# Shaping a nanobody against a Paramecium MORN repeat protein

The surface this nanobody covers is a stretch of strands and loops on a MORN repeat protein from Paramecium. Hydrophobic side chains lie along the strands, while the loops mix polar and charged residues with leucine, proline and glycine. All structures and outcomes described here were computed by a model, and none was measured in an experiment.

The target, possibly one domain of a larger protein: MHGQGILEDFLNKTKYIGQFKDGQKDGEGIFKISDQQEIEGTFRNDQPSGKCKERICQVVVENLKKNLIETLEEGEYNNGIKTGVFSSITTSNDLIIQKTKYYENGQLIYEEEDDS

The starting nanobody: QVQLVESGGGLVQPGGSLRLSCVDSRSSSINYYRNWYRQAPGKERELVAALTNIGSTNYADSVKGRFTISRDNAKNTVYLQMRDLKPEDTAVYYCNLRNIFTGKPGPWGQGTQVTVSS

Folding the sequences together gives this model.
């Protein structure tokens, strides 16, 4: 498969919409990892590689109320592994928390909340 | 590659409960699902439940509302709580780490047998 396409994995319940090369995810695309998690950006050899945005949506029940928490992380991936500086924005109702995160070999080394 | 070891299987009556466990030393890995699979005699292995590093979950339709996947980070242990067990749940159950992006599973363990019979 080459060019624009859609790949659904019913075993793992994932979905990719984007560019393909030689049957692999390659180019710009959106990969839905689960109902709550997706990555959009540059893919190479089936993996995020280049600038990507990850969106994480979580529902937290507190005092019988459902609260949607959304985190958007943006930064560089290398062969599926986060590397370097990431910006992070978490939104919940009236609250916005911004962080700068530093990754090395996919491990979060340091994070700091941006000042308000 | 780390091979996960499953435990907690056994023989139960229909309607019964079991809790499966596997130790997972890769608590900080962000590129893997922590999955439970099962394989009944003469059938293909199927995904039962998946847990991502951020706590998102997916379940096979046949087990929704009856099975719960969870993780205890302090014990590096992944659980599958099974309730209201049915004869069709009889299978060998496997815990495995699966690469989120490539779909490549880690090495398979021996699994743990669950038998639901009256």
């Amino acid at each position: 498969m080459h060019g624009q396409g859609i790949l659904e994995d019913f075993l793992n319940k994932t979905k990719y919409i984007g560019q393909f090369k030689d049957g692999q995810k390659d180019g710009e695309g959106i990969f839905k990892i689960s109902d709550q998690q997706e990555i959009e950006g540059t893919f190479r050899n089936d993996q995020p590689s280049g600038k990507c945005k990850e969106r994480i949506c979580q529902v937290v029940v507190e005092n019988l109320k459902k609260n949607l928490i959304e985190t958007l992380e943006e930064g560089e991936y290398n062969n599926g592994i986060k590397t370097g500086v990431f910006s992070s924005i978490t939104t919940s109702n009236d609250l916005i928390i911004q962080k700068t995160k530093y990754y090395e070999n996919g491990q979060l080394i340091y994070e700091e909340e941006d000042d308000s | 590659q780390v091979q996960l070891v499953e435990s907690g299987g056994g023989l139960v009556q229909p309607g019964g409960s079991l809790r499966l466990s596997c130790v997972d030393s890769r608590s900080s890995s962000i590129n893997y699902y922590r999955n439970w699979y099962r394989q009944a005699p003469g059938k293909e292995r199927e995904l039962v439940a998946a847990l991502t590093n951020i706590g998102s979950t997916n379940y096979a339709d046949s087990v929704k509302g009856r099975f719960t996947i969870s993780r205890d980070n302090a014990k590096n242990t992944v659980y599958l709580q099974m309730r209201d067990l049915k004869p069709e749940d009889t299978a060998v159950y496997y815990c495995n780490l699966r690469n989120i992006f490539t779909g490549k599973p880690g090495p398979w363990g021996q699994g743990t047998q669950v038998t639901v019979s009256s």

Residues are numbered sequentially along each chain, without an antibody numbering scheme. Each candidate was built on the best design so far, called the reference, and compared with it.

## Y33F and N53P

Together, these replacements gave a predicted gain. In CDR1, Y33 had rested against the target's T14 and I33 and donated a hydrogen bond to the backbone of I33. Phenylalanine gave up that bond but kept the packing and extended it to the target's N12. In CDR2, N53 had only grazed the target's Q37, and proline made no lasting contact.

Elsewhere, the binder's I30 settled against the target's G106 and its I100 against the target's F31, while its R98 lost a hydrogen bond to N12. Better packing may have outweighed the lost bonds, though neither replacement can be credited alone. Both were carried forward.

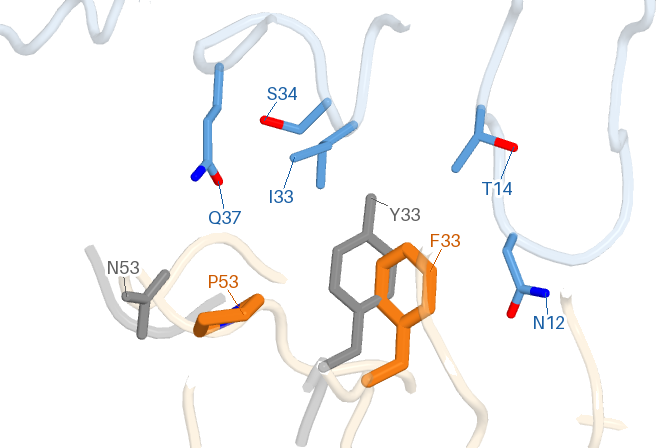
Y33F and N53P near the target's N12, T14, I33 and Q37, with old side chains in gray, new ones in orange and target residues in blue. Each close-up shows one of several predicted models, with close polar atoms joined by dashes; the discussion ignores those that don't recur across predictions.

## F101N

This replacement produced a large predicted loss. F101, in CDR3, had nestled among the target's F31, I39, Q47, P48 and G80, with its backbone hydrogen bonded to K25. With asparagine there, the model could no longer place the binder reliably. A small polar amide is probably a poor substitute for a ring in such a nonpolar hollow, and F101 stayed.

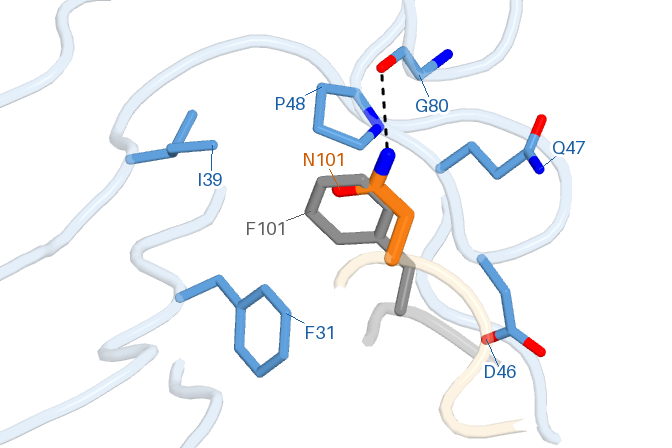
F101N beside the target's F31, I39, Q47, P48 and G80.

## N99Q

The candidate carrying N99Q was expected to be a stronger binder, and it became the reference. Asparagine at this CDR3 position had no consistent contact with the target. Glutamine, longer by a methylene, just reached the target's Q47, a touch too faint to explain the gain.

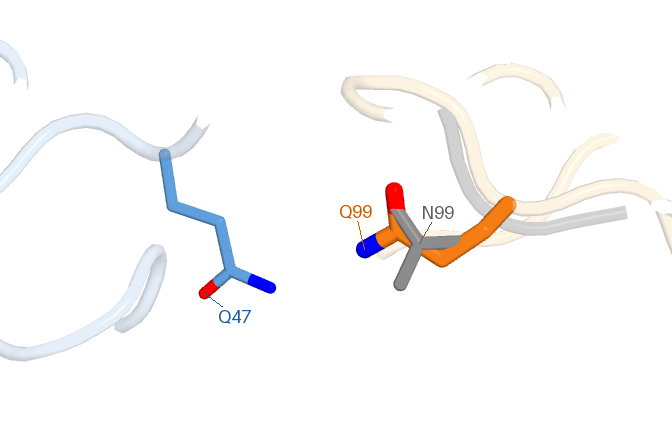
N99Q and the target's Q47.

## R98K, I100Y and F101Y

A large predicted loss followed these CDR3 replacements. R98 had leaned on the target's N12, whereas lysine hydrogen bonded to it and formed a salt bridge with D9. Y100 kept isoleucine's contact with the target's I33 but lost F31, and Y101 retained the phenylalanine's contacts. In CDR2, S56 gained a hydrogen bond to the target's Q36, and I54 slipped off the target's I56.

The new polar bonds did not rescue the candidate, which was dropped. Lost hydrophobic packing or a poorly accommodated tyrosine hydroxyl could have been responsible, but the effects could not be separated.

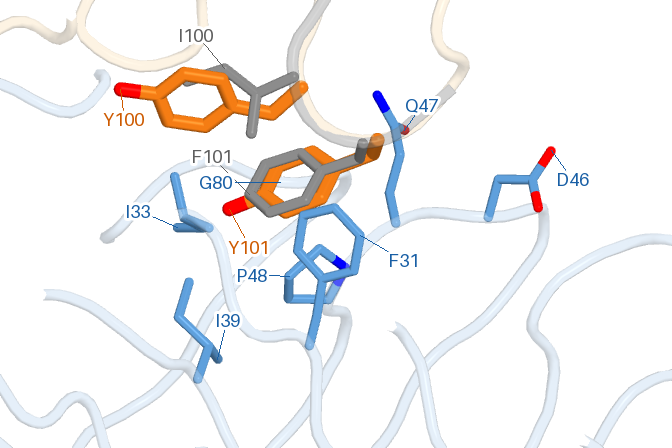
F101Y and I100Y among the target's F31, I33, I39, Q47 and P48.

## N35R and F101S

This pair was expected to make a far weaker binder and was discarded. In the reference, N35 of CDR1 hydrogen bonded to the target's N12, and F101 filled its hollow. The candidate had no dependable binding pose. Losing the ring may have been enough, as with F101N, so little can be concluded about arginine at 35.

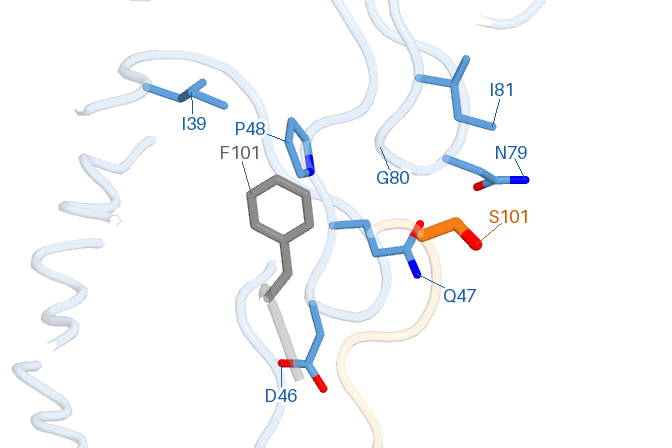
F101S, with the variant laid onto the earlier design's pose, near the target's I39, Q47, P48 and G80.

## S29I

Predicted binding was essentially unchanged. Neither serine nor isoleucine at this CDR1 position engaged the target consistently, so the added hydrophobic surface apparently had no partner. The reference kept its serine.

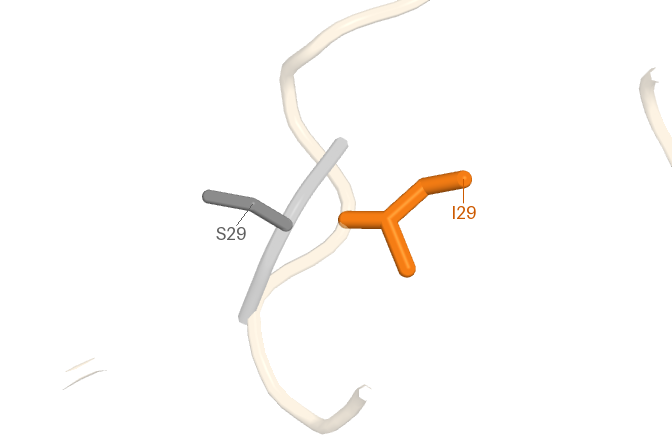
S29I, with no target residue close enough to be drawn.

## I30M

Methionine at 30 brought a predicted loss and was not kept. The CDR1 isoleucine had lain against the target's G106, and methionine held no contact in its place. Glycine leaves the backbone exposed, and a compact, branched side chain may sit on it more readily than a long, flexible one.

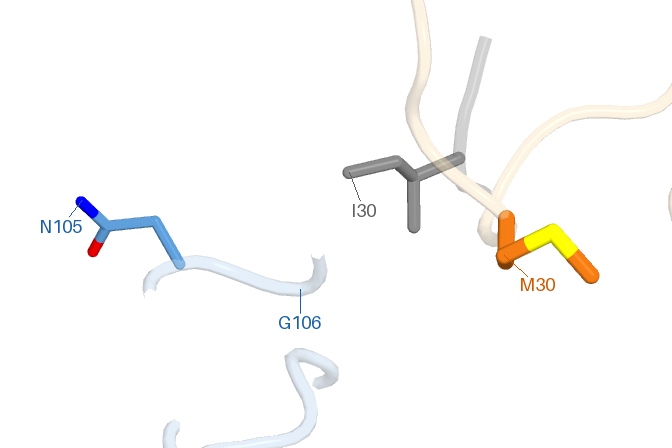
I30M next to the target's N105 and G106.

## F33T and R98S

The model expected a weaker binder from this combination. Threonine lost the packing that F33 had made on the target's T14 and I33, and serine only brushed N12, where R98 had rested. The binder's I100 also came away from the target's F31, although its S56 gained a hydrogen bond to S34. Both replacements shortened a side chain and plausibly left the interface underfilled. Neither was retained.

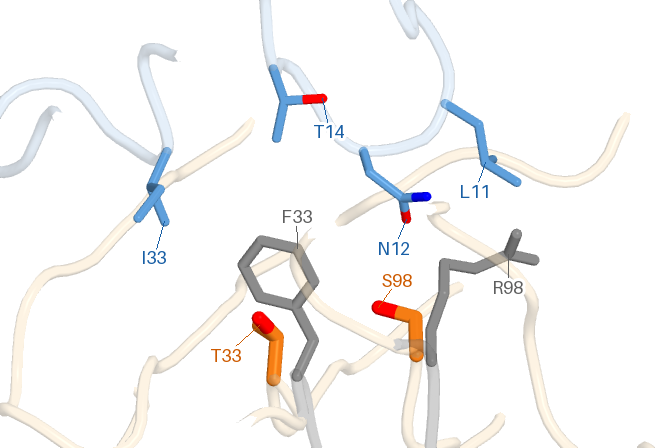
F33T and R98S opposite the target's L11, N12, T14 and I33.

## S56W and F101V

Here the predicted loss was large, and the reference stood. S56 had lightly touched the target's S34 and Q36, and F101 had reached in toward F31 and I39. With tryptophan and valine, no trustworthy pose emerged. Valine is hydrophobic but probably too short for the hollow, and any effect of the bulky tryptophan could not be distinguished.

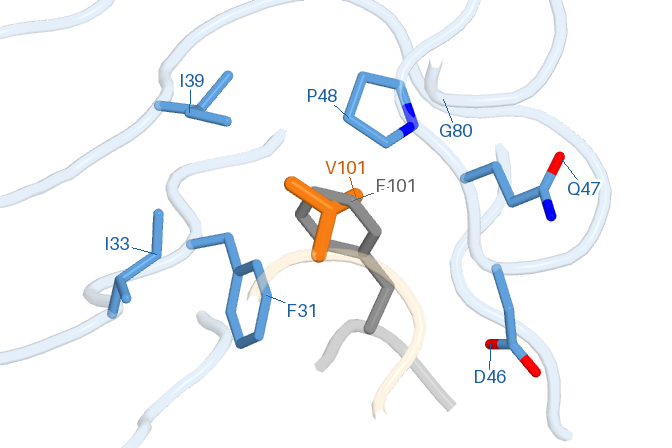
F101V facing the target's F31, I39, Q47 and P48.

## Y59F and I100T

This candidate was expected to be a much weaker binder and was set aside. In CDR2, Y59 had barely reached the target's K13, while F59 bonded to it through the backbone. T100 still touched the target's I33 but lost F31, and the binder's R98 gained a salt bridge with D9.

Threonine is branched like isoleucine, but smaller and more polar. As with I100Y, a large predicted loss accompanied separation from F31 despite new polar bonds. That suggests the packing matters, although neither replacement at 100 was tested alone.

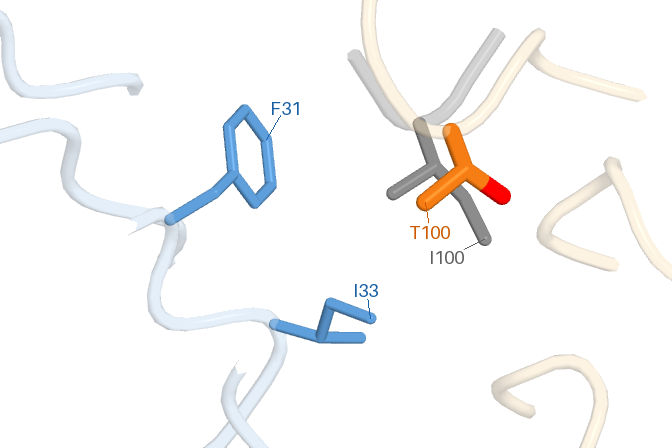
I100T beside the target's F31 and I33.

## I100L, F101A and G103I

These CDR3 replacements led to a large predicted loss and were rejected. I100 and F101 had covered the hydrophobic patch around the target's F31, while G103 had skimmed D9. The model found no convincing placement for the candidate. Cutting the ring back to a methyl group is a likely cause, though the other replacements may have contributed.

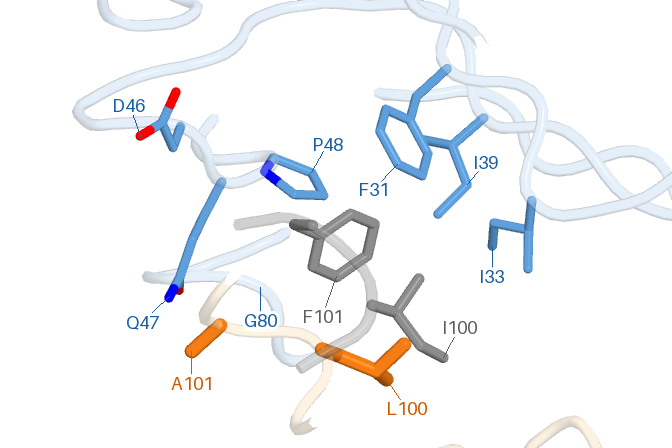
F101A and I100L, with the variant laid onto the earlier design's pose, near the target's F31, I33, I39 and P48.

## I30K

With lysine at 30, the candidate was expected to be a weaker binder. Like methionine, lysine failed to preserve the contact with the target's G106. Since a neutral and a charged side chain both fell short, shape seems a better shared explanation than charge. I30 remained.

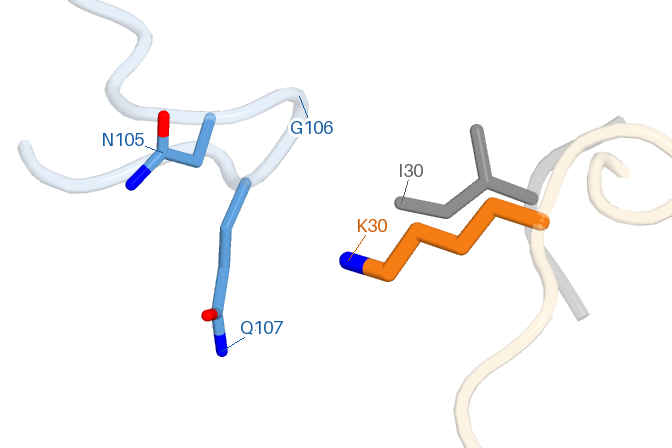
I30K near the target's N105, G106 and Q107.

## F101L

Leucine at 101 caused a large predicted loss on its own. The phenylalanine had fitted among the target's F31, I39, Q47, P48 and G80, but the leucine candidate could not be positioned with confidence. Hydrophobicity alone thus appeared insufficient, and the hollow probably needs the breadth and flatness of a ring. The reference was unchanged.

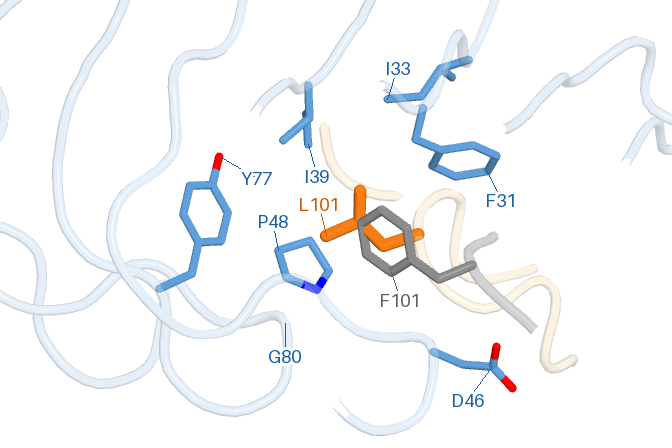
F101L among the target's F31, I39, P48 and G80.

## S28N, S29I and P105D

The result was a predicted gain, and all three replacements entered the reference. None of the original residues had held a contact with the target. Afterward, N28 in CDR1 grazed the target's N105, while the binder's I29 and its CDR3 residue D105 stayed clear.

The clearer changes came elsewhere. The binder's R98 shifted its packing from the target's N12 to L11 and formed a salt bridge with D9, and its S56 hydrogen bonded to Q36. Removing a proline may have let CDR3 settle differently, but this was not isolated. S29I alone had made no appreciable difference.

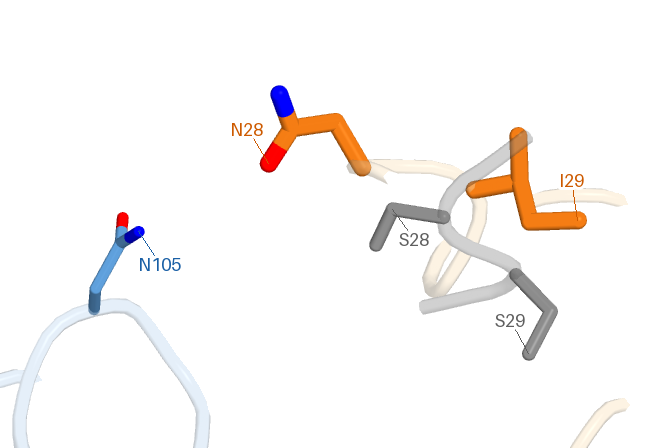
S28N and S29I, shown with the target's N105.

## R98S

Taken alone, R98S gave a large predicted loss. In the new reference, arginine paired with the target's D9, packed against L11 and hydrogen bonded to N12. Serine kept only a glancing touch on N12. The binder's N35 also lost its bond to N12, while its N58 gained one to the target's K13. Arginine's long stem and charged tip seem well matched to this mixed surface, and it was retained.

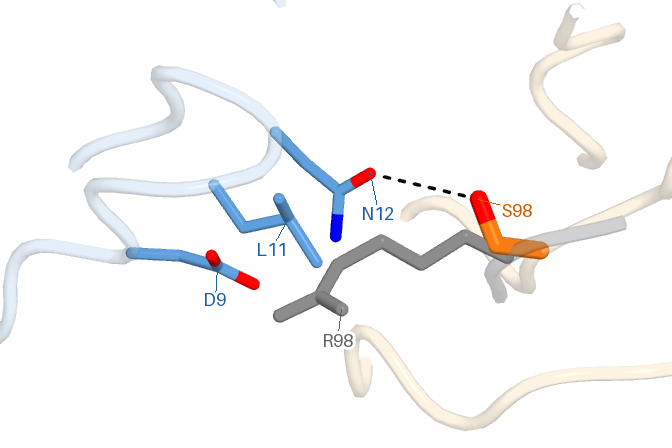
R98S opposite the target's D9, L11 and N12.

## I100W

Tryptophan at 100 was expected to make a far weaker binder. Isoleucine had fitted against the target's F31 and I33, whereas the tryptophan candidate had no reliable pose. The large indole probably could not be accommodated beside the binder's F101, and I100 was kept.

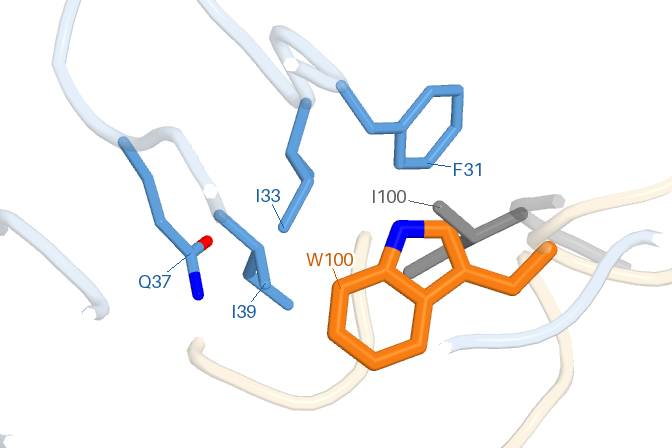
I100W near the target's F31, I33, Q37 and I39.

## F33N and R98V

This pair registered a predicted loss and was not adopted. Asparagine traded the ring's packing on the target's N12, T14 and I33 for a faint touch on I33. Valine gave up arginine's contacts with D9 and L11 and scarcely met N12.

The binder's framework adjusted: Y37 hydrogen bonded to the target's N12, and L47 moved from L11 to N12 and K13. Meanwhile, the binder's I30 lost the target's I81, and its S56 lost the bond to Q36. The new framework contacts may have softened the loss, which was smaller than with R98S alone.

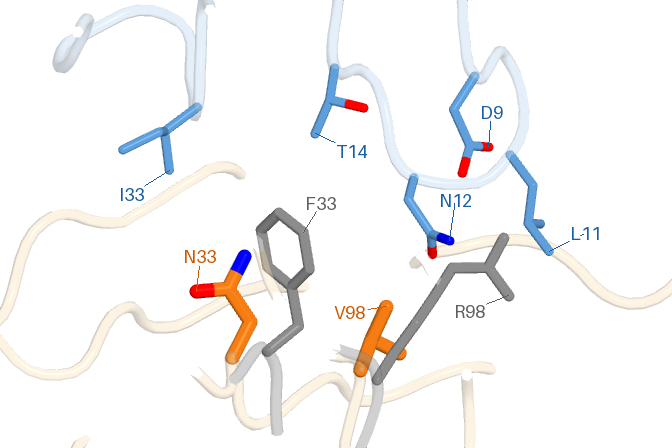
R98V and F33N facing the target's D9, L11, N12, T14 and I33.

## What this target wants from a binder

The best design carried S28N, S29I, Y33F, N53P, N99Q and P105D. It was expected to be a far stronger binder than the starting nanobody, and its interface was modelled with confidence.

Its sequence: QVQLVESGGGLVQPGGSLRLSCVDSRSNIINYFRNWYRQAPGKERELVAALTPIGSTNYADSVKGRFTISRDNAKNTVYLQMRDLKPEDTAVYYCNLRQIFTGKDGPWGQGTQVTVSS

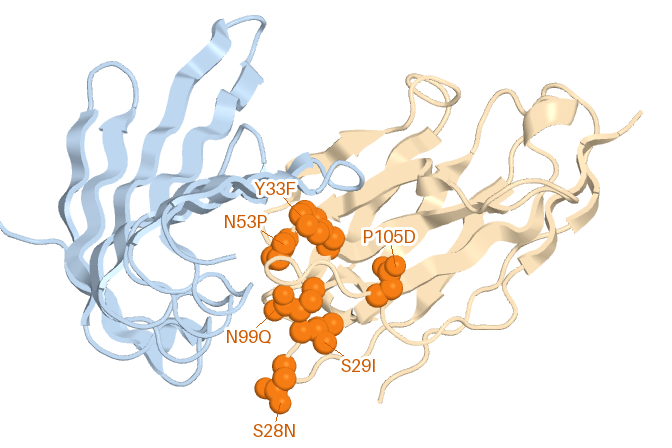
The whole final complex, with the target in pale blue, the binder in pale orange and side chains that differ from the start as orange spheres.

The predictions favor a hydrophobic core in CDR3: phenylalanine at 101 against the target's F31, I39, Q47 and P48, and isoleucine at 100 against F31 and I33. Beside them, they favor arginine at 98, spanning the target's D9, L11 and N12. In CDR1, they favor a ring at 33 over the target's T14 and I33, and a branched hydrophobic residue at 30, which finished against I81.

Supporting contacts, less directly tested, came from the binder's N31, N35 and S56, hydrogen bonded to the target's G80, N12 and Q36 respectively. The binder's Y37 and L47 covered the target's L11, and its I54 covered Q37 and I56.

The predictions argue against nonaromatic residues at 101, great bulk at 100, short side chains at 98 and long, flexible ones at 30. They also caution against trading hydrophobic fit for extra polar bonds. The predicted gains came from candidates that left R98, I100 and F101 in place and altered the residues around them.